User: The target is a bacterial bifunctional deaminase-reductase C-terminal domain-containing protein: MKVTLYMAVSIDGFIAKKDGDSDWVSPVDSTNFEQKIKEKGCIFVGRRTFDQYQGDLYPVKGVTNIVLTSDLSLKSENDDVIYAQSPSDAIKQAQAKGHDRALLIGGGTTNGLFLKEGLIDEVFLSVHPLILGNGIKLFEGIETDLKLRFIDQKELGEGLTQLHYSVVK

The starting binder is an antibody Fv: VH: QVQLQQSGDDLVKPGASVKLSCKASGYTFTRHFMDWIKQRPGQGLEWIGRIKASTGNTYYNEIFKGKATLTVDISSSTAYIQLSSLSSEDSAVYFCARAKVGQYAFAYWGQGTSVTVSS VL: DIQMTQSPASLSASVGETVTITCRTSGDVYGGLAWYQQKQGKSPQLLVYNVFFLADGVPSRFSGSGSVTQYTLKISSLQPEDFGNYYCQHYYRDYYTFGGGTKVEIK

Predicted structure:
Amino acid sequence: MKVTLYMAVSIDGFIAKKDGDSDWVSPVDSTNFEQKIKEKGCIFVGRRTFDQYQGDLYPVKGVTNIVLTSDLSLKSENDDVIYAQSPSDAIKQAQAKGHDRALLIGGGTTNGLFLKEGLIDEVFLSVHPLILGNGIKLFEGIETDLKLRFIDQKELGEGLTQLHYSVVK
Amino acid sequence: QVQLQQSGDDLVKPGASVKLSCKASGYTFTRHFMDWIKQRPGQGLEWIGRIKASTGNTYYNEIFKGKATLTVDISSSTAYIQLSSLSSEDSAVYFCARAKVGQYAFAYWGQGTSVTVSS
Amino acid sequence: DIQMTQSPASLSASVGETVTITCRTSGDVYGGLAWYQQKQGKSPQLLVYNVFFLADGVPSRFSGSGSVTQYTLKISSLQPEDFGNYYCQHYYRDYYTFGGGTKVEIK
Repeated sequence: MKVTLYMAVSIDGFIAKKDGDSDWVSPVDSTNFEQKIKEKGCIFVGRRTFDQYQGDLYPVKGVTNIVLTSDLSLKSENDDVIYAQSPSDAIKQAQAKGHDRALLIGGGTTNGLFLKEGLIDEVFLSVHPLILGNGIKLFEGIETDLKLRFIDQKELGEGLTQLHYSVVK
Repeated sequence: QVQLQQSGDDLVKPGASVKLSCKASGYTFTRHFMDWIKQRPGQGLEWIGRIKASTGNTYYNEIFKGKATLTVDISSSTAYIQLSSLSSEDSAVYFCARAKVGQYAFAYWGQGTSVTVSS
Repeated sequence: DIQMTQSPASLSASVGETVTITCRTSGDVYGGLAWYQQKQGKSPQLLVYNVFFLADGVPSRFSGSGSVTQYTLKISSLQPEDFGNYYCQHYYRDYYTFGGGTKVEIK
């Protein structure tokens, strides 16, 4: 199964302000983001990020939403929403729904869990021309370095650069 | 569901001020901007400005600076617009609106409040 | 900043016809363009966001296209409920500007 990370980031490596707010993300990036979601048909998202935008962005309609949480008591009322306890459980559940690819969309703790288990194959970063100084890191809780291979870059306008890497396994 | 419920229509005298409200429900108020749009009778839409509910930070259309003041009350999930020094040009319907996350365009609109400035 | 010119100001069409409405910008808006429908006495309703994408519940006979400085809303097979006013809007750099509007009338 192919797992692609897609995140908007500040130049200094943050994906959100401390309170989880991403109000600085450009509309230019949101078009590419939505297109990637539709192409994959399945997303992996952390519980905090999902709850933060529930009833608005999430659950994404027409897409399998797999929400990572340690809370074993959760039961979904929506067929498009599945709760998973780990990155490997999320992959098993996505495969059970017939998906061979998924978009990993944060937050920083969830990204870190997928990275730690070696379950990220590809990375898209939309680098925004701002410095946040503090906030939620792209990857939280990692203690090892990892090699990436450059694939491509694309200017999106407004000083945004989208970087595309594969993970060297 | 997202709902934006606006205050009732107002009849006011020239030179007065009026404060209109927009009560939000069905979402986390502090995570979004609230925008205000003016429409004079038989005319197009005109963006007034926006306010970030969490911070009170505002952006205004230049032509409304000094005319409009945007505020929020977080505890009641309510946005306000105050219009000062009213004249006949201020007679219009005023809408509050909110973008859906990831779309940036206004997916949610209040029903509008009609302000009539009589002489 | 970015100026918007919407054309035509009005048009007349019959049910079943295809119509197009154009919005021109004085500079690139980088995908920050939307289309709205407004019936008389009602709030505007979002049709298309980020140039191409239909809002929830909007029929597939509506489509958006364009890039850089020229954008088009197409209504294929016009229905009786499609008559009304249409507005384009940009939302570039946290500033919002509407086009002048297009009235679509029954022929």

Where does it sit?

Model: On a patch comprising the target's D21 to E34 stretch, its Q52 to K61 region, and L156 to E158. Numbering is sequential along each chain, rather than following an antibody scheme. Every structure and binding effect here is computed, not measured.

User: So if I introduce heavy-chain Y104->L, does binding go down?

Model: Yes, predicted binding drops. This CDR-H3 tyrosine hydrogen-bonds to the target's V25 backbone and lies against S26, P27 and S30. The leucine variant has no reliable pose; it probably misses the hydroxyl, the broad ring or both.

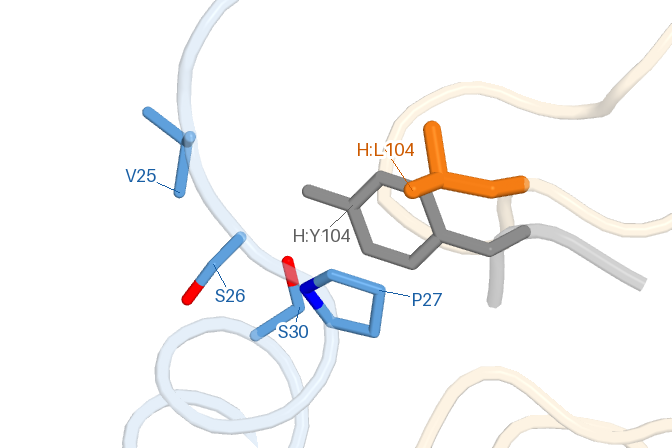
Heavy-chain Y104->L beside target V25, S26, P27 and S30, with the old side chain gray, the new one orange and target residues blue. Throughout, dashed lines are the polar contacts of just the one model drawn; the text counts only contacts that most of the models share.

User: I need a binder at least as good as the running best. Does heavy-chain K100->G clear that bar?

Model: No, it is predicted to fall short. In CDR-H3, K100 rests against the target's D56. Glycine removes a positive side chain beside that acid and may loosen the loop, though the model is too uncertain to show new contacts.

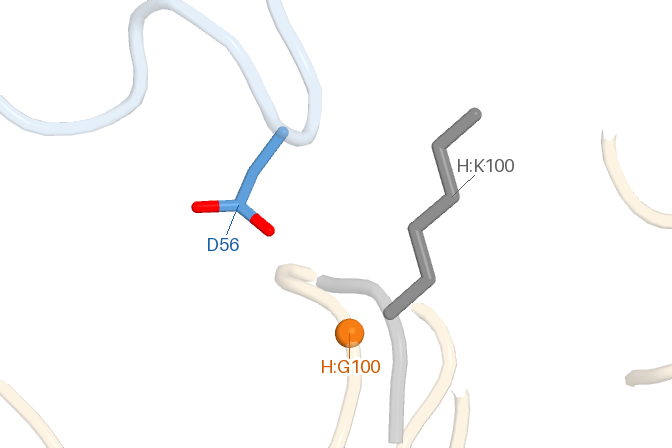
Heavy-chain K100->G beside target D56.

User: Is binding lost with heavy-chain R98->D?

Model: Yes, computed binding declines. R98, also in CDR-H3, forms a salt bridge with the target's D56. No dependable pose emerges with aspartate, which plausibly turns attraction into repulsion.

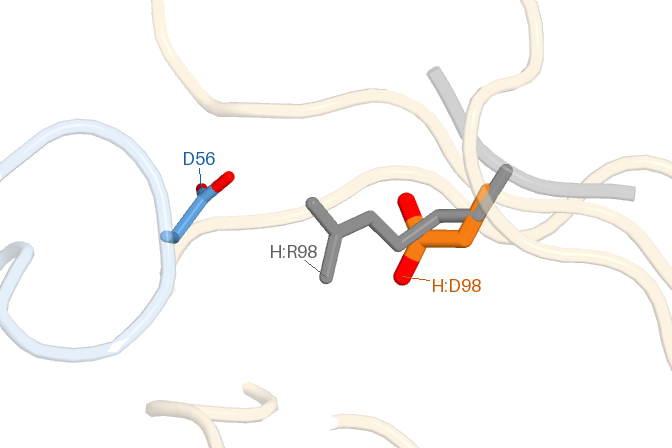
Heavy-chain R98->D beside target D56.

User: Would light-chain Y30->R make a stronger or a weaker candidate?

Model: Weaker, the prediction suggests. This CDR-L1 tyrosine sits against the target's V28, G157 and E158. Arginine might seem a partner for that glutamate, but the variant's placement is uncertain. The spot may prefer a ring's flat surface to a flexible charge.

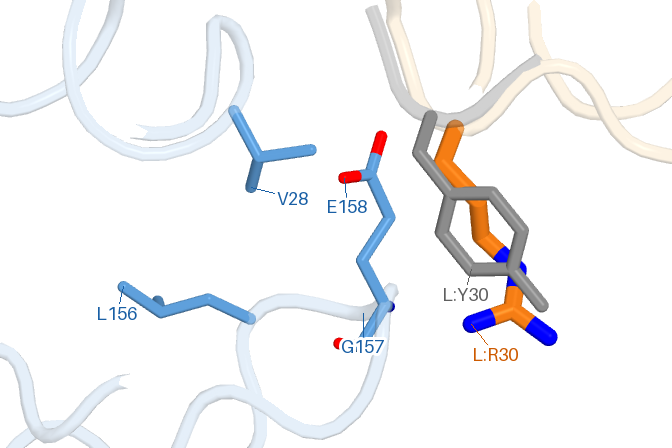
Light-chain Y30->R beside target V28, L156, G157 and E158.

User: Does light-chain Y49->F enhance binding?

Model: No, it sharply reduces predicted binding. This framework tyrosine leans on the target's E34 and hydrogen-bonds to it. Phenylalanine lacks only the hydroxyl, yet yields no trustworthy pose, suggesting that the carboxylate needs a polar neighbor.

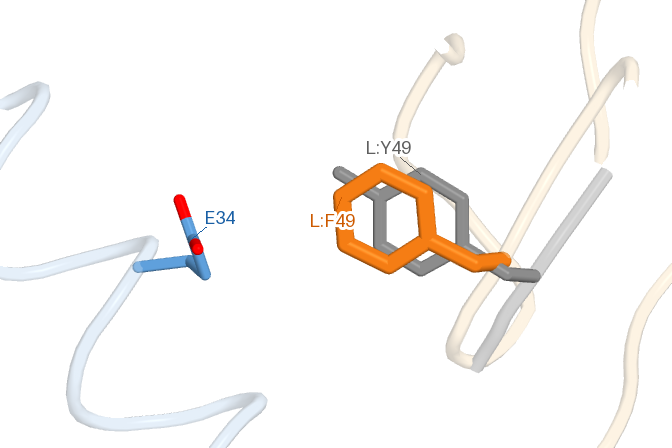
Light-chain Y49->F beside target E34.

User: And if I introduce light-chain Y49->H, does binding go down?

Model: No, it holds about steady in the model. Histidine only grazes the target's E34, so tyrosine's hydrogen bond is apparently not indispensable. A polar ring may suit the acid where a nonpolar one does not. The starting design remains the running best.

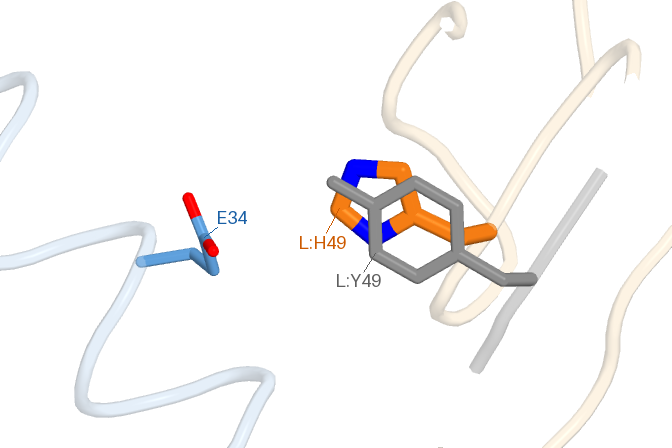
Light-chain Y49->H beside target E34.

User: Does heavy-chain Q103->R + light-chain Y91->F at least match the running best?

Model: Yes, it is predicted to surpass it by far, and both swaps carry forward. In CDR-H3, neither glutamine nor arginine at 103 touches the target consistently. In CDR-L3, phenylalanine keeps tyrosine's contact with the target's P27, a natural partner for an aromatic ring. Meanwhile, light-chain Y30 trades packing against the target's V28 for a hydrogen bond between their backbones. These small shifts hardly explain so large a gain, and neither swap can be credited alone.

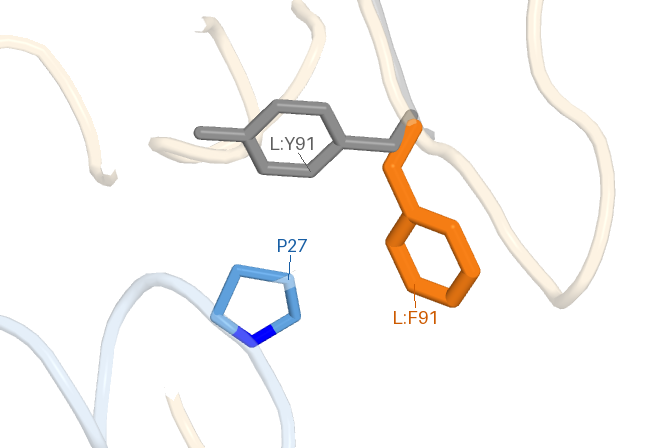
Light-chain Y91->F beside target P27.

User: Is binding lost with heavy-chain R31->K + light-chain Y49->F?

Model: Yes, modelled binding declines. In CDR-H1, lysine keeps arginine's hydrogen bond to the target's D19 backbone but loses contact with Q52. Light-chain F49 gives up the hydrogen bond to the target's E34 and scarcely reaches it. That swap was harmful alone, so it is a likely contributor; lysine's share is unclear.

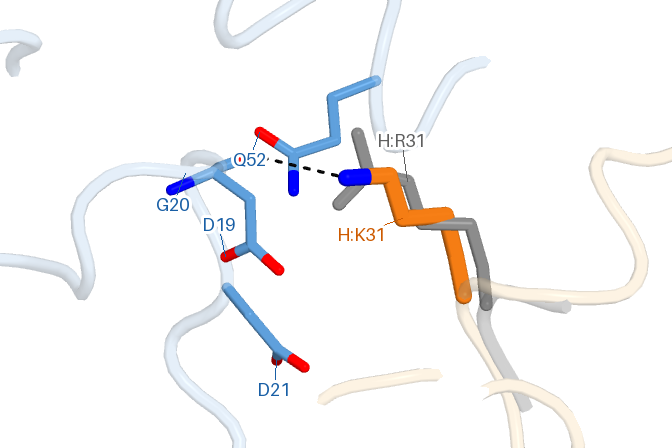
Heavy-chain R31->K beside target D19, G20, D21 and Q52.

User: Would light-chain G31->M be a stronger or a weaker candidate?

Model: Neither; its predicted binding seems equivalent. This CDR-L1 glycine only brushes the target's P27, while methionine settles against P27, V28 and T31. The added contact brings no clear benefit in this step, so glycine stays.

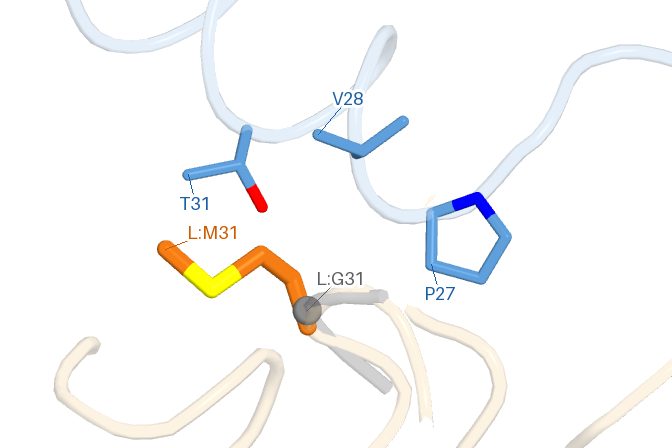
Light-chain G31->M beside target P27, V28 and T31.

User: Does heavy-chain G102->L enhance binding?

Model: Yes, it enhances predicted binding and joins the running best. Glycine at this CDR-H3 position skims the target's S30 and L57, whereas leucine nestles against V25. Covering that nonpolar side chain probably helps, and replacing glycine may also steady the loop.

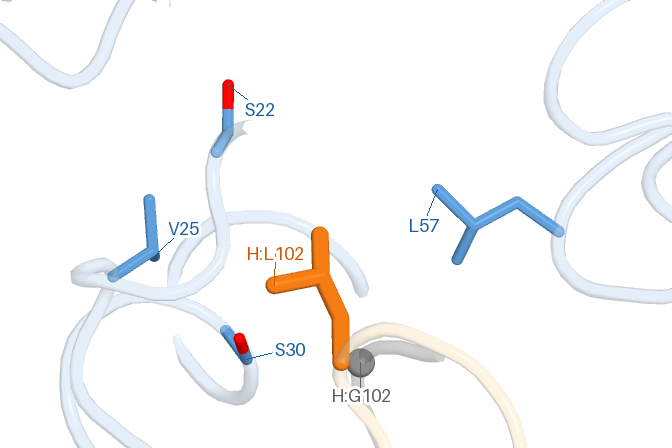
Heavy-chain G102->L beside target S22, V25, S30 and L57.

User: If I introduce light-chain Y30->L + Y49->L, does binding go down?

Model: Yes, computed binding drops. Light-chain L30 keeps the backbone bond to the target's V28 and the contacts with G157 and E158, and adds packing against V28. Light-chain L49, however, loses hold of the target's E34.

The heavy chain's contacts shift too. Its R103 gains a salt bridge with the target's E34 and touches L57. Its L102 gains a backbone hydrogen bond to the target's S30, while its Y104 loses both bonding and packing there. The decline fits a need for polarity at light-chain 49, but this step cannot separate the swaps.

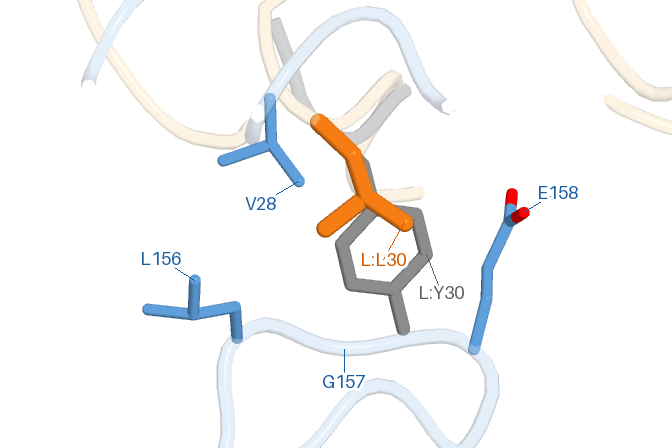
Light-chain Y30->L beside target V28, L156, G157 and E158.

User: I still need to equal the running best. Does heavy-chain L102->G + light-chain G31->H manage that?

Model: No, the prediction puts it below. Heavy-chain G102 makes a backbone hydrogen bond to the target's S30 but forfeits leucine's contact with V25. Light-chain H31 lies against the target's P27, V28 and T31 and hydrogen-bonds to T31, where glycine made only glancing contact. Undoing the helpful leucine is a plausible cause, leaving histidine's own effect unknown.

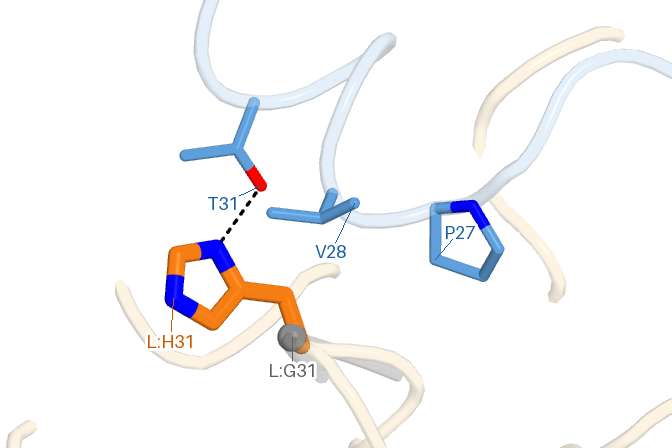
Light-chain G31->H beside target P27, V28 and T31.

User: Is binding lost with heavy-chain Y108->R?

Model: Yes, predicted binding weakens. This tyrosine at the end of CDR-H3 only just reaches the target's G55 and D56, and arginine finds no lasting contact despite the nearby acid. The contacts explain little; the ring may support the loop's shape.

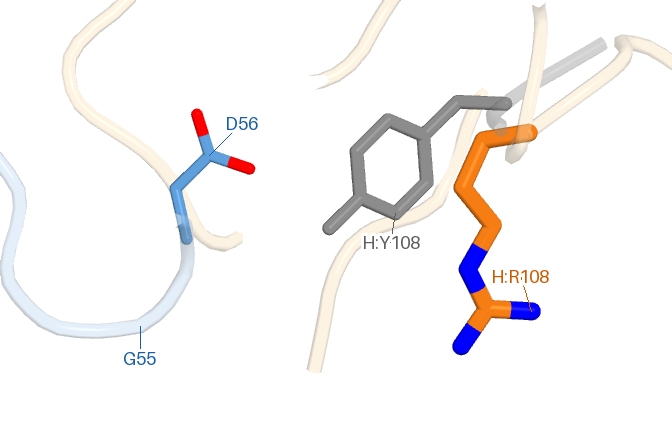
Heavy-chain Y108->R beside target G55 and D56.

User: Would light-chain G31->M be stronger or weaker on the current running best?

Model: Stronger, according to the model, and it is kept. Glycine hardly meets the target's P27 and T31, while methionine presses against V28 and T31. The backbone of heavy-chain L102 gains a hydrogen bond to the target's S30 as heavy-chain Y104 loses one. The same swap was neutral before L102 arrived, so its value seems to depend on that background.

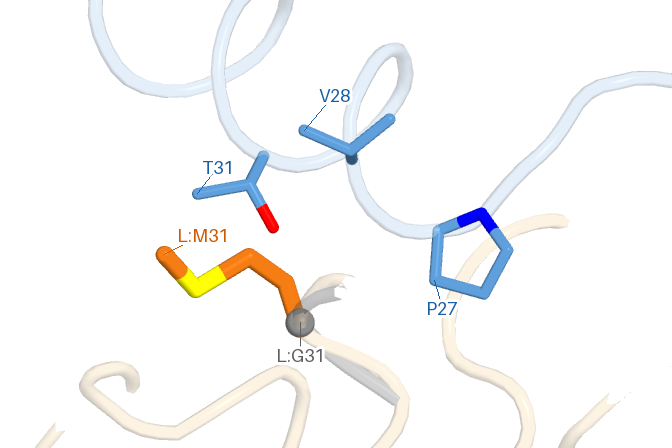
Light-chain G31->M beside target P27, V28 and T31.

User: Which design is best overall?

Model: The one with heavy-chain G102->L + Q103->R and light-chain G31->M + Y91->F. It is predicted to bind far better than the start, with a confidently modelled interface: VH: QVQLQQSGDDLVKPGASVKLSCKASGYTFTRHFMDWIKQRPGQGLEWIGRIKASTGNTYYNEIFKGKATLTVDISSSTAYIQLSSLSSEDSAVYFCARAKVLRYAFAYWGQGTSVTVSS VL: DIQMTQSPASLSASVGETVTITCRTSGDVYMGLAWYQQKQGKSPQLLVYNVFFLADGVPSRFSGSGSVTQYTLKISSLQPEDFGNYYCQHFYRDYYTFGGGTKVEIK

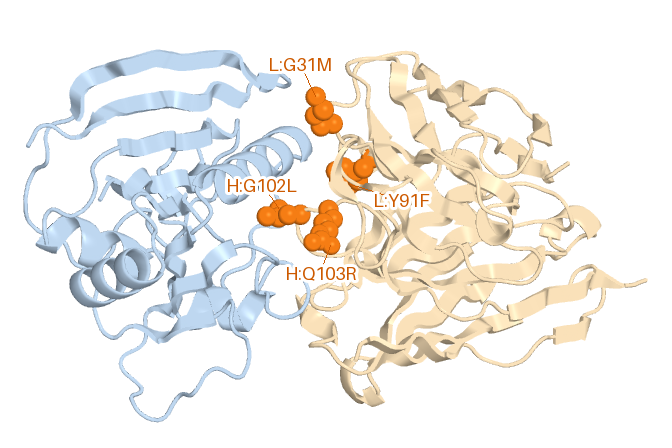
The whole final complex, with the target pale blue, the binder pale orange and side chains that differ from the start as orange spheres.

User: What does this target want from a binder?

Model: The predictions favor nonpolar packing along the target's V25 to T31 stretch, with charged or polar partners for the surrounding acids.

On the heavy chain, that means tyrosine at 104 against the target's V25 to S30, leucine at 102 against V25 and L57, and positive side chains at 98 and 100 beside D56. Heavy-chain V101 also holds the target's Y53 and D56, and K52 pairs with D21 and D23, though neither was varied.

On the light chain, they favor tyrosine at 30 by the target's G157 and E158, a polar ring at 49 beside E34, and methionine at 31 against V28 and T31 once heavy-chain L102 is present. Light-chain F91, on the target's P27, and heavy-chain R103 are supported only as a pair.

They disfavor a nonpolar residue at light-chain 49, an acid at heavy-chain 98, trimming heavy-chain 100 or 104, and arginine at light-chain 30 or heavy-chain 108. A nearby acid alone does not justify a positive charge, and extra contacts do not always improve predicted binding.